The target was bacterial NADH-quinone oxidoreductase subunit F.

Target sequence: MAGSVGSVGRDEMIDSLFGTIKVQYLVKCDPAKTGLAWSVFLAQSDLLPAVKLLYRANYFLEDLTAIDAKEGYLAVYHFDHIDSPGRVALRVLTSHEAPELPSIASVYQGAEWHERETTDFYGITFTGNPNPVPLLLAPDMTEHPLQKTEAQRAFLWDLFPPAEPLRAAADFTLLTPAAKLAETGEA

Starting minibinder sequence: MYYPYKYLTKEEKAKVLDYRLKLALKIMPDDPEKIQIHKDLIEQARKAVEEGDVKRFYELYRKIKNIH

Backbone model:
């Protein structure tokens, strides 16, 4: 029976699975409130390694969405587990000026269409996508309809409620309110 | 039910729904048994768009993608 029931404890599954990855921010979530079991922020360079670990652990890619925020485009990859439901959101930031992310289609073939959809919506380039052409664009759909003006953009810390991370890199500040005036010592 | 687009405005949600419905209408599985399932899911998704039921549409769209 060893190993056959032997996933890590459900409460620690993603933390343990990503033990070899330097996550920027890893939070265990309440699925009843958020629809997620885990929320993880990663640097772009850690995306493919993390996705490979998920693939080997029998996660399936559920969806790819994005947010046009003040800090850049935040790509949000949703994975779930066939046997132990617990949706994981992987979040990876890219800049507005050079919006590029590595493709994950080499690991999850279905990501090809998700990435092309995201390019259509936001103009993010997925380097290594095997079919890097618009998915639905006609000439009049070459604009990226989910891009926001600067006034429409929100900071990421406004969009994500405060949480107690299991891990956070010391230099990860995306979810720290811009009112870092508490750090200025103006008392 | 999980819904990943809660952070979008009403207008942006409508753009996503319209785009994804158009995509679903252009893709058709090769397997005759899957074609009927696909058509049934498309009709349900079209009704979800008409009703503005974003969460239901998201669930249906995921099923549509998975039958290919």
């Amino acid at each position: 029976m060893a190993g056959s029931v032997g996933s890590v404890g459900r409460d620690e599954m993603i933390d343990s699975l990503f033990g070899t990855i330097k996550v920027q921010y890893l939070v265990k979530c309440d699925p009843a409130k958020t629809g997620l079991a885990w929320s993880v922020f990663l640097a772009q360079s850690d995306l493919l390694p993390a996705v490979k670990l998920l693939y080997r652990a029998n996660y399936f890619l559920e969806d790819l969405t994005a947010i046009d925020a003040k800090e850049g485009y935040l790509a949000v990859y949703h994975f779930d587990h066939i046997d132990s439901p617990g949706r994981v959101a992987l979040r990876v930031l890219t800049s507005h000026e050079a919006p590029e992310l590595p493709s994950i289609a080499s690991v999850y073939q279905g990501a090809e269409w998700h990435e092309r959809e995201t390019t259509d919506f936001y103009g993010i380039t997925f380097t290594g996508n095997p079919n890097p052409v618009p998915l639905l664009l006609a000439p009049d759909m070459t604009e990226h309809p989910l891009q926001k003006t600067e006034a429409q953009r929100a900071f990421l810390w406004d969009l994500f409620p405060p949480a107690e991370p299991l891990r956070a890199a010391a230099d990860f500040t995306l979810l720290t309110p811009a009112a870092k005036l508490a750090e200025t010592g103006e008392a | 039910m999980y819904y990943p687009y809660k952070y979008l405005t009403k207008e942006e949600k409508a753009k996503v729904l319209d785009y994804r419905l158009k995509l679903a209408l252009k893709i058709m599985p090769d397997d005759p048994e899957k074609i009927q399932i696909h058509k049934d899911l498309i009709e349900q998704a079209r009704k979800a768009v008409e009703e503005g039921d974003v969460k239901r549409f998201y669930e249906l769209y995921r099923k549509i993608k998975n039958i290919h």

All structures and changes in binding were predicted, not measured.

## Design 1

The first change was Y to K at position 19, in the binder's second helix. Y19 had rested against target E117, D120, F121 and L136 and hydrogen-bonded to D120. The prediction was strongly detrimental, so the starting design remained the baseline. The variant could not be placed reliably, but lysine probably lacked the broad ring that suited this partly nonpolar site.

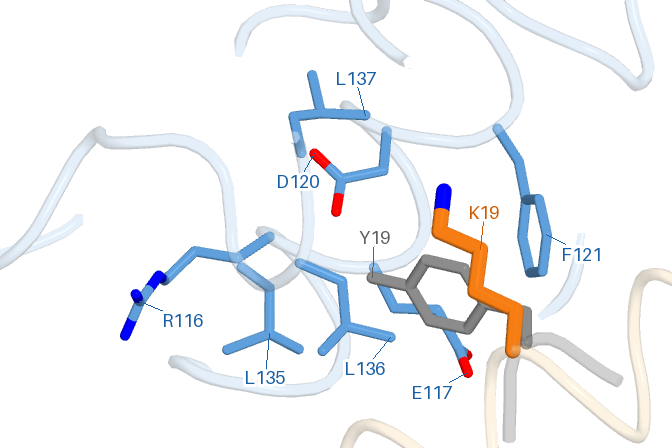
Y to K at position 19, overlaid on the earlier pose, with the old side chain gray, the new one orange and target residues including E117, D120 and F121 blue. Dashes in these pictures mark polar contacts in a single prediction; the description keeps to bonds found in a majority of the models.

## Design 2

The same tyrosine, with its hydrogen bond to target D120, was changed from Y to M at position 19. Relative to the baseline, this weakened the predicted association and was not kept. No dependable binding mode emerged. Methionine is nonpolar but has no ring or hydroxyl, suggesting that hydrophobicity alone was insufficient.

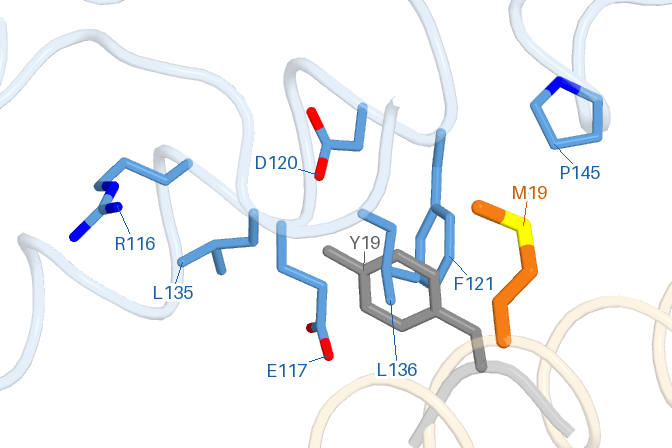
Y to M at position 19, near target E117, D120, F121 and L136.

## Design 3

This design combined E to Q at position 12 (helix 2) with R to K at position 62 (helix 4). Binder E12 had touched target L146 and formed a salt bridge with K148, while binder R62 paired with target E62. The model suggested that the variant may well bind much as before, and the baseline stood. Q12 hydrogen-bonded to the backbone of target L146 and Q147, possibly offsetting the lost charge pair, and K62 preserved the other salt bridge.

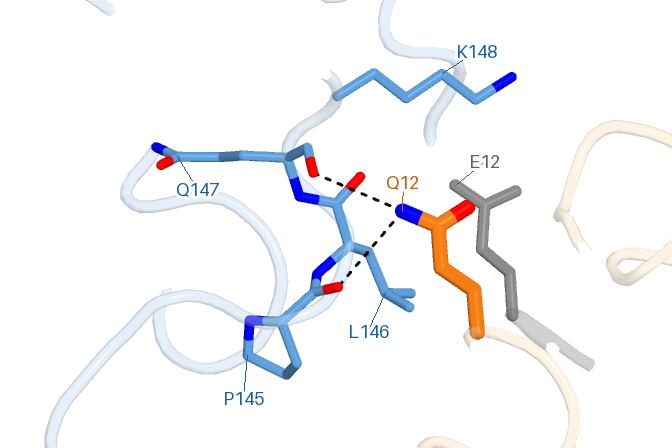
E to Q at position 12, near target L146, Q147 and K148.

## Design 4

In helix 4, K to I at position 65 replaced a lysine lying against target W113. In the model, the binder appeared no better or worse at binding, and the change was dropped. I65 only grazed target H114, and some helix 2 packing was lost. The lysine's contact with W113 therefore seemed dispensable in this pose.

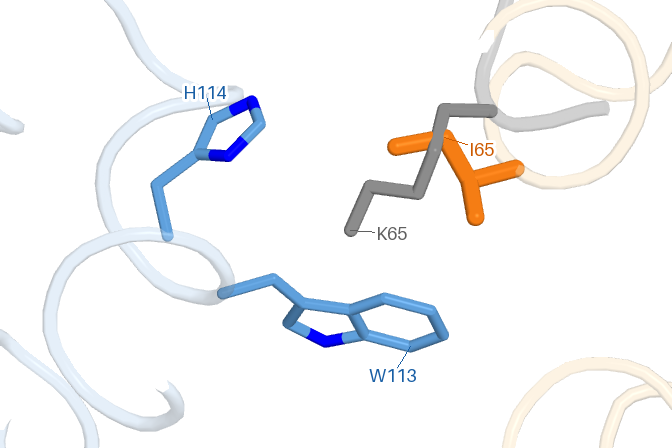
K to I at position 65, near target W113 and H114.

## Design 5

P to T at position 4 (helix 1) accompanied Y to L at position 19. P4 had lightly brushed target D63, T65 and H78, while Y19 occupied the site around D120 and F121. The pair was predicted to give a poorer binder and was not kept. Its pose was uncertain. Loss of the tyrosine would fit the earlier results, although a contribution from T4 could not be excluded.

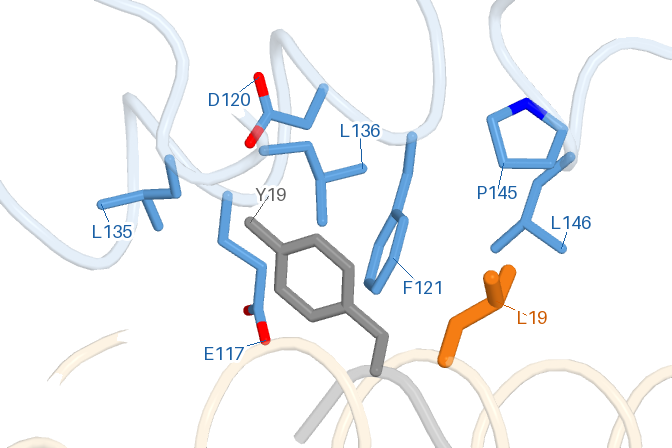
Y to L at position 19, near target D120, F121 and L136.

## Design 6

In helix 2, I to K at position 27 replaced a side chain that contacted target W113. The prediction suggested about equally potent binding, leaving the baseline in place. K27 still lay against W113, so the hydrocarbon portion of lysine may have stood in for isoleucine.

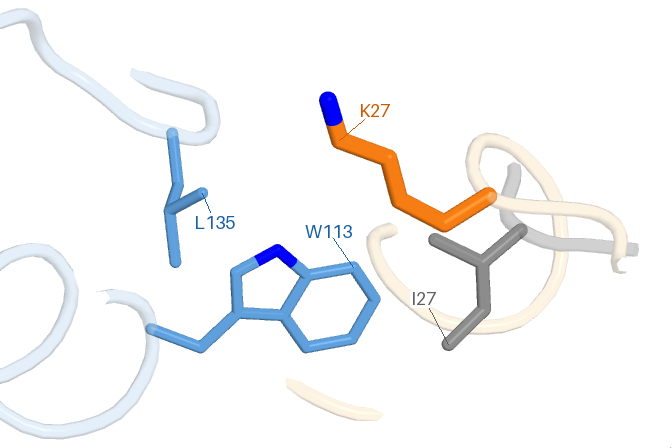
I to K at position 27, near target W113 and L135.

## Design 7

M to G at position 1 was combined with I to W at position 27. The terminal M1 had made no steady target contact, and I27 had touched target W113. The computed verdict was beneficial, and this design became the baseline.

W27 lay against target W113, G1 skimmed target G35, and binder K65 gained a hydrogen bond to the backbone of target E62. A larger aromatic surface against W113 was a plausible explanation, but neither change was tested alone.

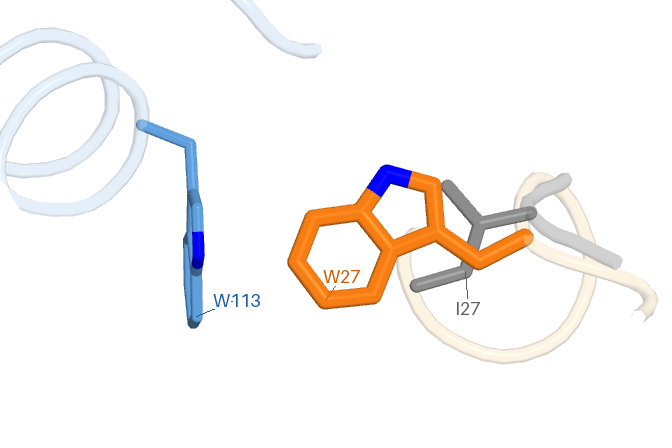
I to W at position 27, beside target W113.

## Design 8

The changes were Y to D at position 2 (helix 1) and R to E at position 62. Y2 had contacted target G35, H78 and R87, hydrogen-bonding to H78, and R62 had formed a salt bridge with target E62. Together they greatly weakened the predicted association, and neither was kept.

Neither new residue held a steady target contact, and binder K65 lost its hydrogen bond. Removing the aromatic ring and placing a negative charge near acidic target E62 could both have contributed.

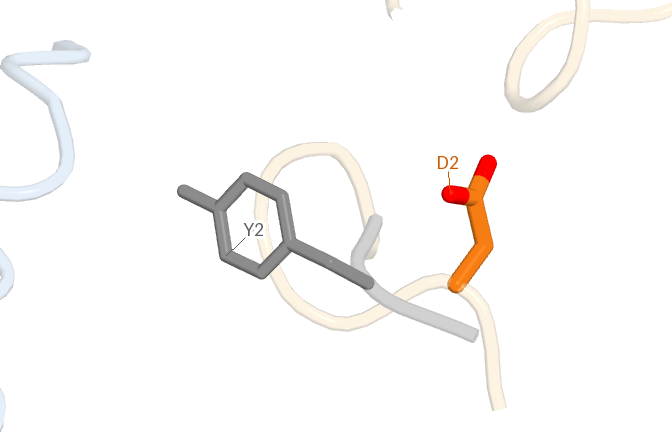
Y to D at position 2, with the old binder overlaid on the new pose and no target residue close enough to draw.

## Design 9

Y to L at position 19 was paired with K to A at position 26, both in helix 2. Y19 had filled the site beside target D120 and F121, and K26 had hydrogen-bonded to the backbone of target L135. By prediction, the variant may well bind far less avidly, and it was set aside. It had no trustworthy pose. Losing the tyrosine probably mattered again, but the cost of A26 was not isolated.

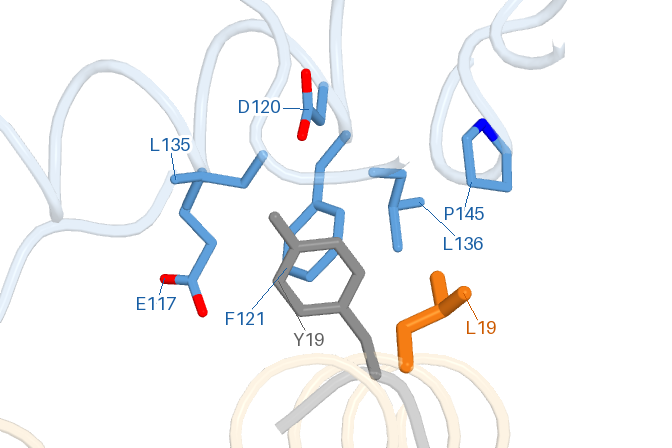
Y to L at position 19, near target D120, F121 and L135.

## Design 10

This design combined W to Y at position 27 with Y to A at position 58 (helix 4). W27 had rested on target W113, and Y58 on target D63. In the model, the binder appeared better at binding, and both changes entered the baseline.

The pose shifted, leaving Y27 in faint contact with target L135 and A58 without a steady partner. Binder G1 gained a backbone hydrogen bond to target H78, and Y2 and P4 reached target T34 and I67, respectively, while some other contacts disappeared. Smaller side chains may have let the binder settle differently, though their separate effects were unresolved.

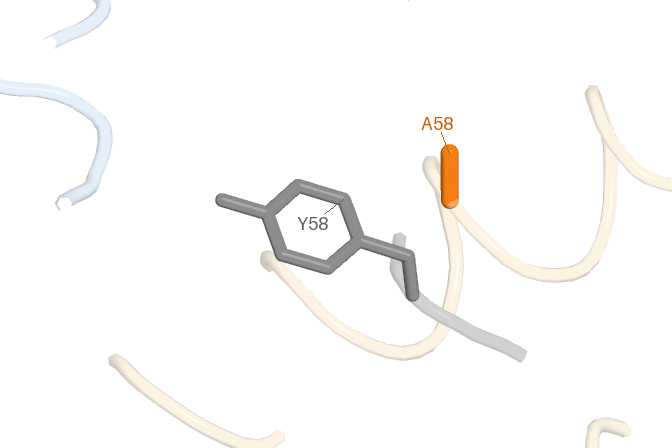
Y to A at position 58, with the old binder overlaid on the new pose and no target residue close enough to draw.

## Design 11

In helix 1, Y to T at position 7 replaced a residue that touched target I67, D68, K148, A154 and L159 and hydrogen-bonded to the backbone of D68 and A154. Binding was predicted to be essentially unchanged, and Y7 stayed. T7 retained contact with I67 and L159, and its backbone hydrogen-bonded to K148, which may have compensated for the missing ring.

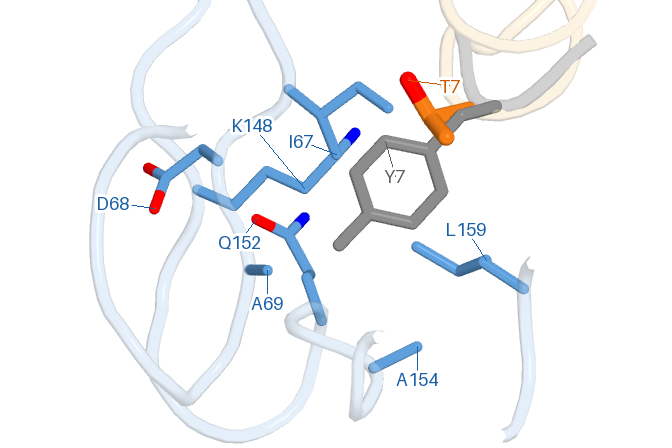
Y to T at position 7, near target I67, K148 and L159.

## Design 12

P to F at position 4 accompanied L to F at position 23 (helix 2). P4 had contacted target T65, I67 and V76, and L23 had contacted target L135 and L136. The prediction suggested similarly potent binding, so the baseline stood. F4 met target T65, A66, Y122 and L146, while F23 added target W113 to its neighbors. Both sites seemed to accommodate a ring, with no net benefit from the pair.

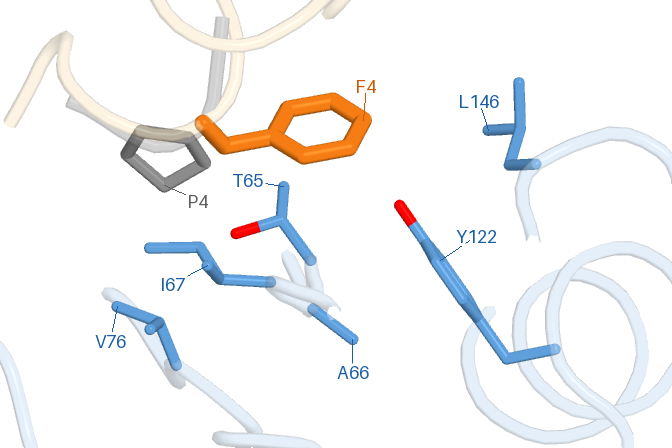
P to F at position 4, near target T65, A66, Y122 and L146.

## Design 13

The changes were Y to P at position 7 and V to Y at position 16 (helix 2). Y7 had spanned the patch around target I67 and L159, and V16 had sat against target F121 and L146. The computed verdict was strongly detrimental, and both were discarded. No reliable pose was obtained. Proline, which lacks a backbone NH, could have disturbed helix 1, and tyrosine could have crowded the valine's site.

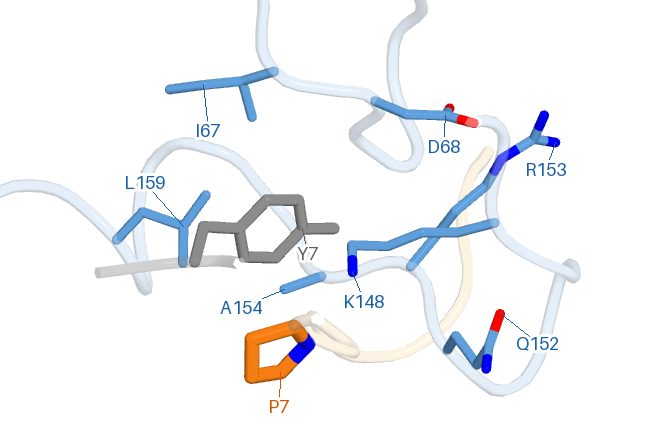
Y to P at position 7, overlaid on the earlier pose near target I67, D68, K148 and L159.

## Design 14

V to L at position 16 lengthened the side chain facing target F121 and L146. Relative to the baseline, it weakened the predicted association, so valine stayed. L16 touched the same residues, but binder Y61 lost contact with target E117. The contacts did not fully explain the result, although a site with little spare room would fit both this design and the Y16 variant.

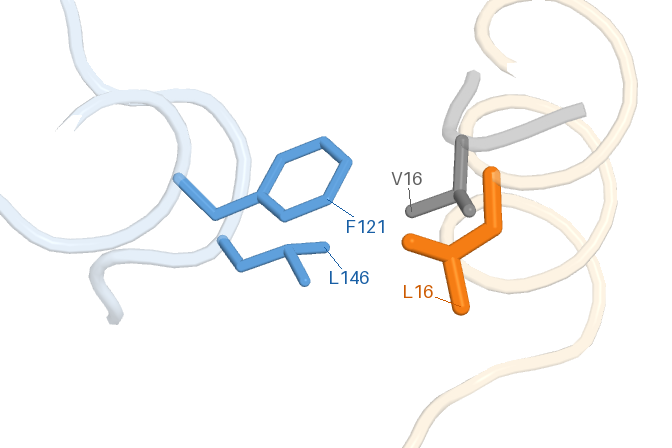
V to L at position 16, beside target F121 and L146.

## Design 15

G to Q at position 1 replaced a residue whose backbone had hydrogen-bonded to target H78. The model indicated that the binder may well bind just as before, and G1 was retained. Q1 formed a backbone-to-backbone hydrogen bond with target T34 and touched G35, L36, H78 and R87. The terminus appeared to trade one set of interactions for another of similar value.

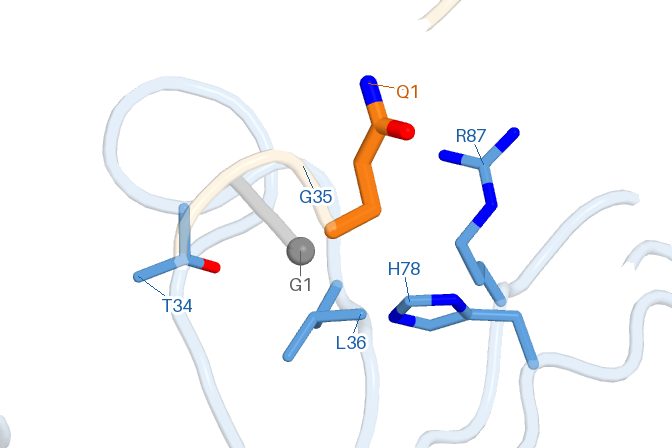
G to Q at position 1, near target T34, G35, H78 and R87.

## Design 16

In helix 2, R to Q at position 20 replaced an arginine that formed a salt bridge with target E117 and touched L136. In the model, the change appeared to improve binding, and it joined the baseline.

Q20 hydrogen-bonded to E117. Neighboring binder Y19 regained contacts missing from the preceding baseline, resting against target E117 and D120 and hydrogen-bonding to D120, while some other packing was lost. The shorter, neutral side chain may have let the tyrosine seat more favorably.

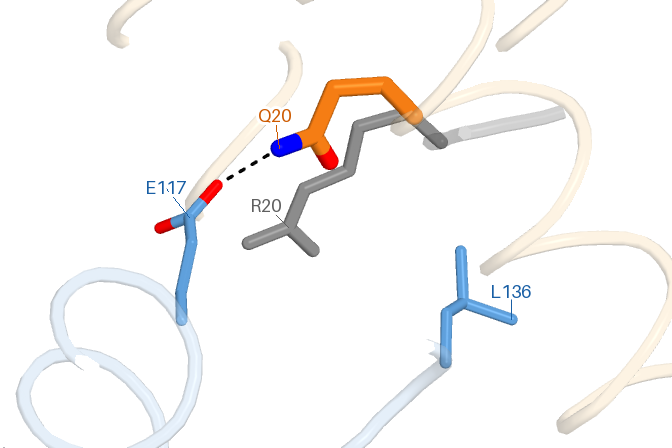
R to Q at position 20, near target E117 and L136.

## Design 17

Y to I at position 7 was combined with K to V at position 26. Y7 had touched target L159 and hydrogen-bonded to its backbone, and K26 had hydrogen-bonded to the backbone of target L135. The pair was predicted to give a far poorer binder and was not kept.

The variant could not be positioned with confidence. Neither new side chain can hydrogen-bond, and both are branched near the backbone, which can strain a helix. The earlier tolerance of similarly branched T7 pointed toward position 26, but that change was never isolated.

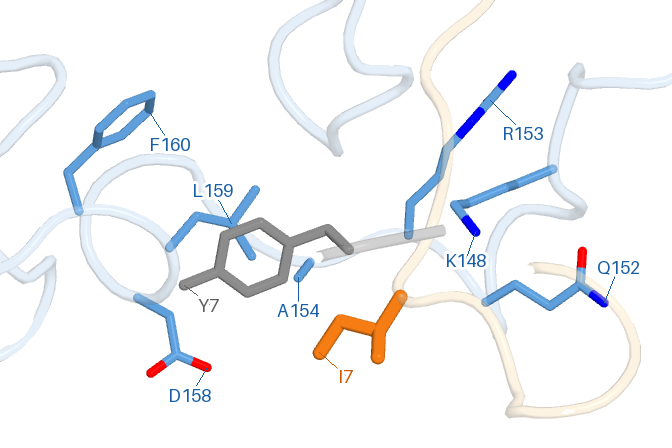
Y to I at position 7, overlaid on the earlier pose near target K148, A154 and L159.

## Final design and target preferences

Design 16 ranked best overall, with a confidently modelled interface and far better predicted binding than the start. It differed from the start by M to G at position 1, R to Q at position 20, I to Y at position 27 and Y to A at position 58.

Final sequence: GYYPYKYLTKEEKAKVLDYQLKLALKYMPDDPEKIQIHKDLIEQARKAVEEGDVKRFAELYRKIKNIH

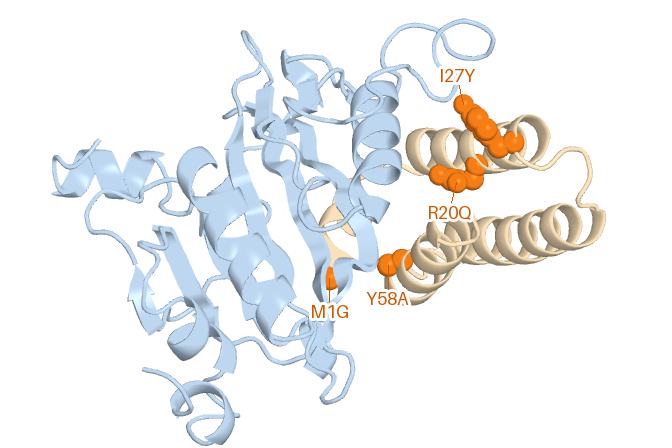
The final complex, with the target pale blue, the binder pale orange and the side chains that differ from the start as orange spheres.

The predictions favored an interface centered on binder helix 2. Position 19 called for tyrosine, with its ring against target F121 and L136 and a hydrogen bond to D120. Compact valine was preferred at 16, and neutral glutamine over arginine at 20. Nonpolar L23 and aromatic Y27 covered target W113 and L135, while K26 bonded to the L135 backbone.

On the flanks, the favored designs kept aromatic Y2 near target G35 and a positive residue at 62 facing acidic target E62 and D63, although these two features were only removed together. Alanine at 58 was favored in combination with Y27. Positions 1, 4, 7, 12 and 65 tolerated certain substitutions without predicted gain.

The predictions argued most directly against replacing Y19 or enlarging V16. Paired changes also cautioned against acidic residues at 2 and 62, proline or isoleucine at 7, and small nonpolar residues at 26.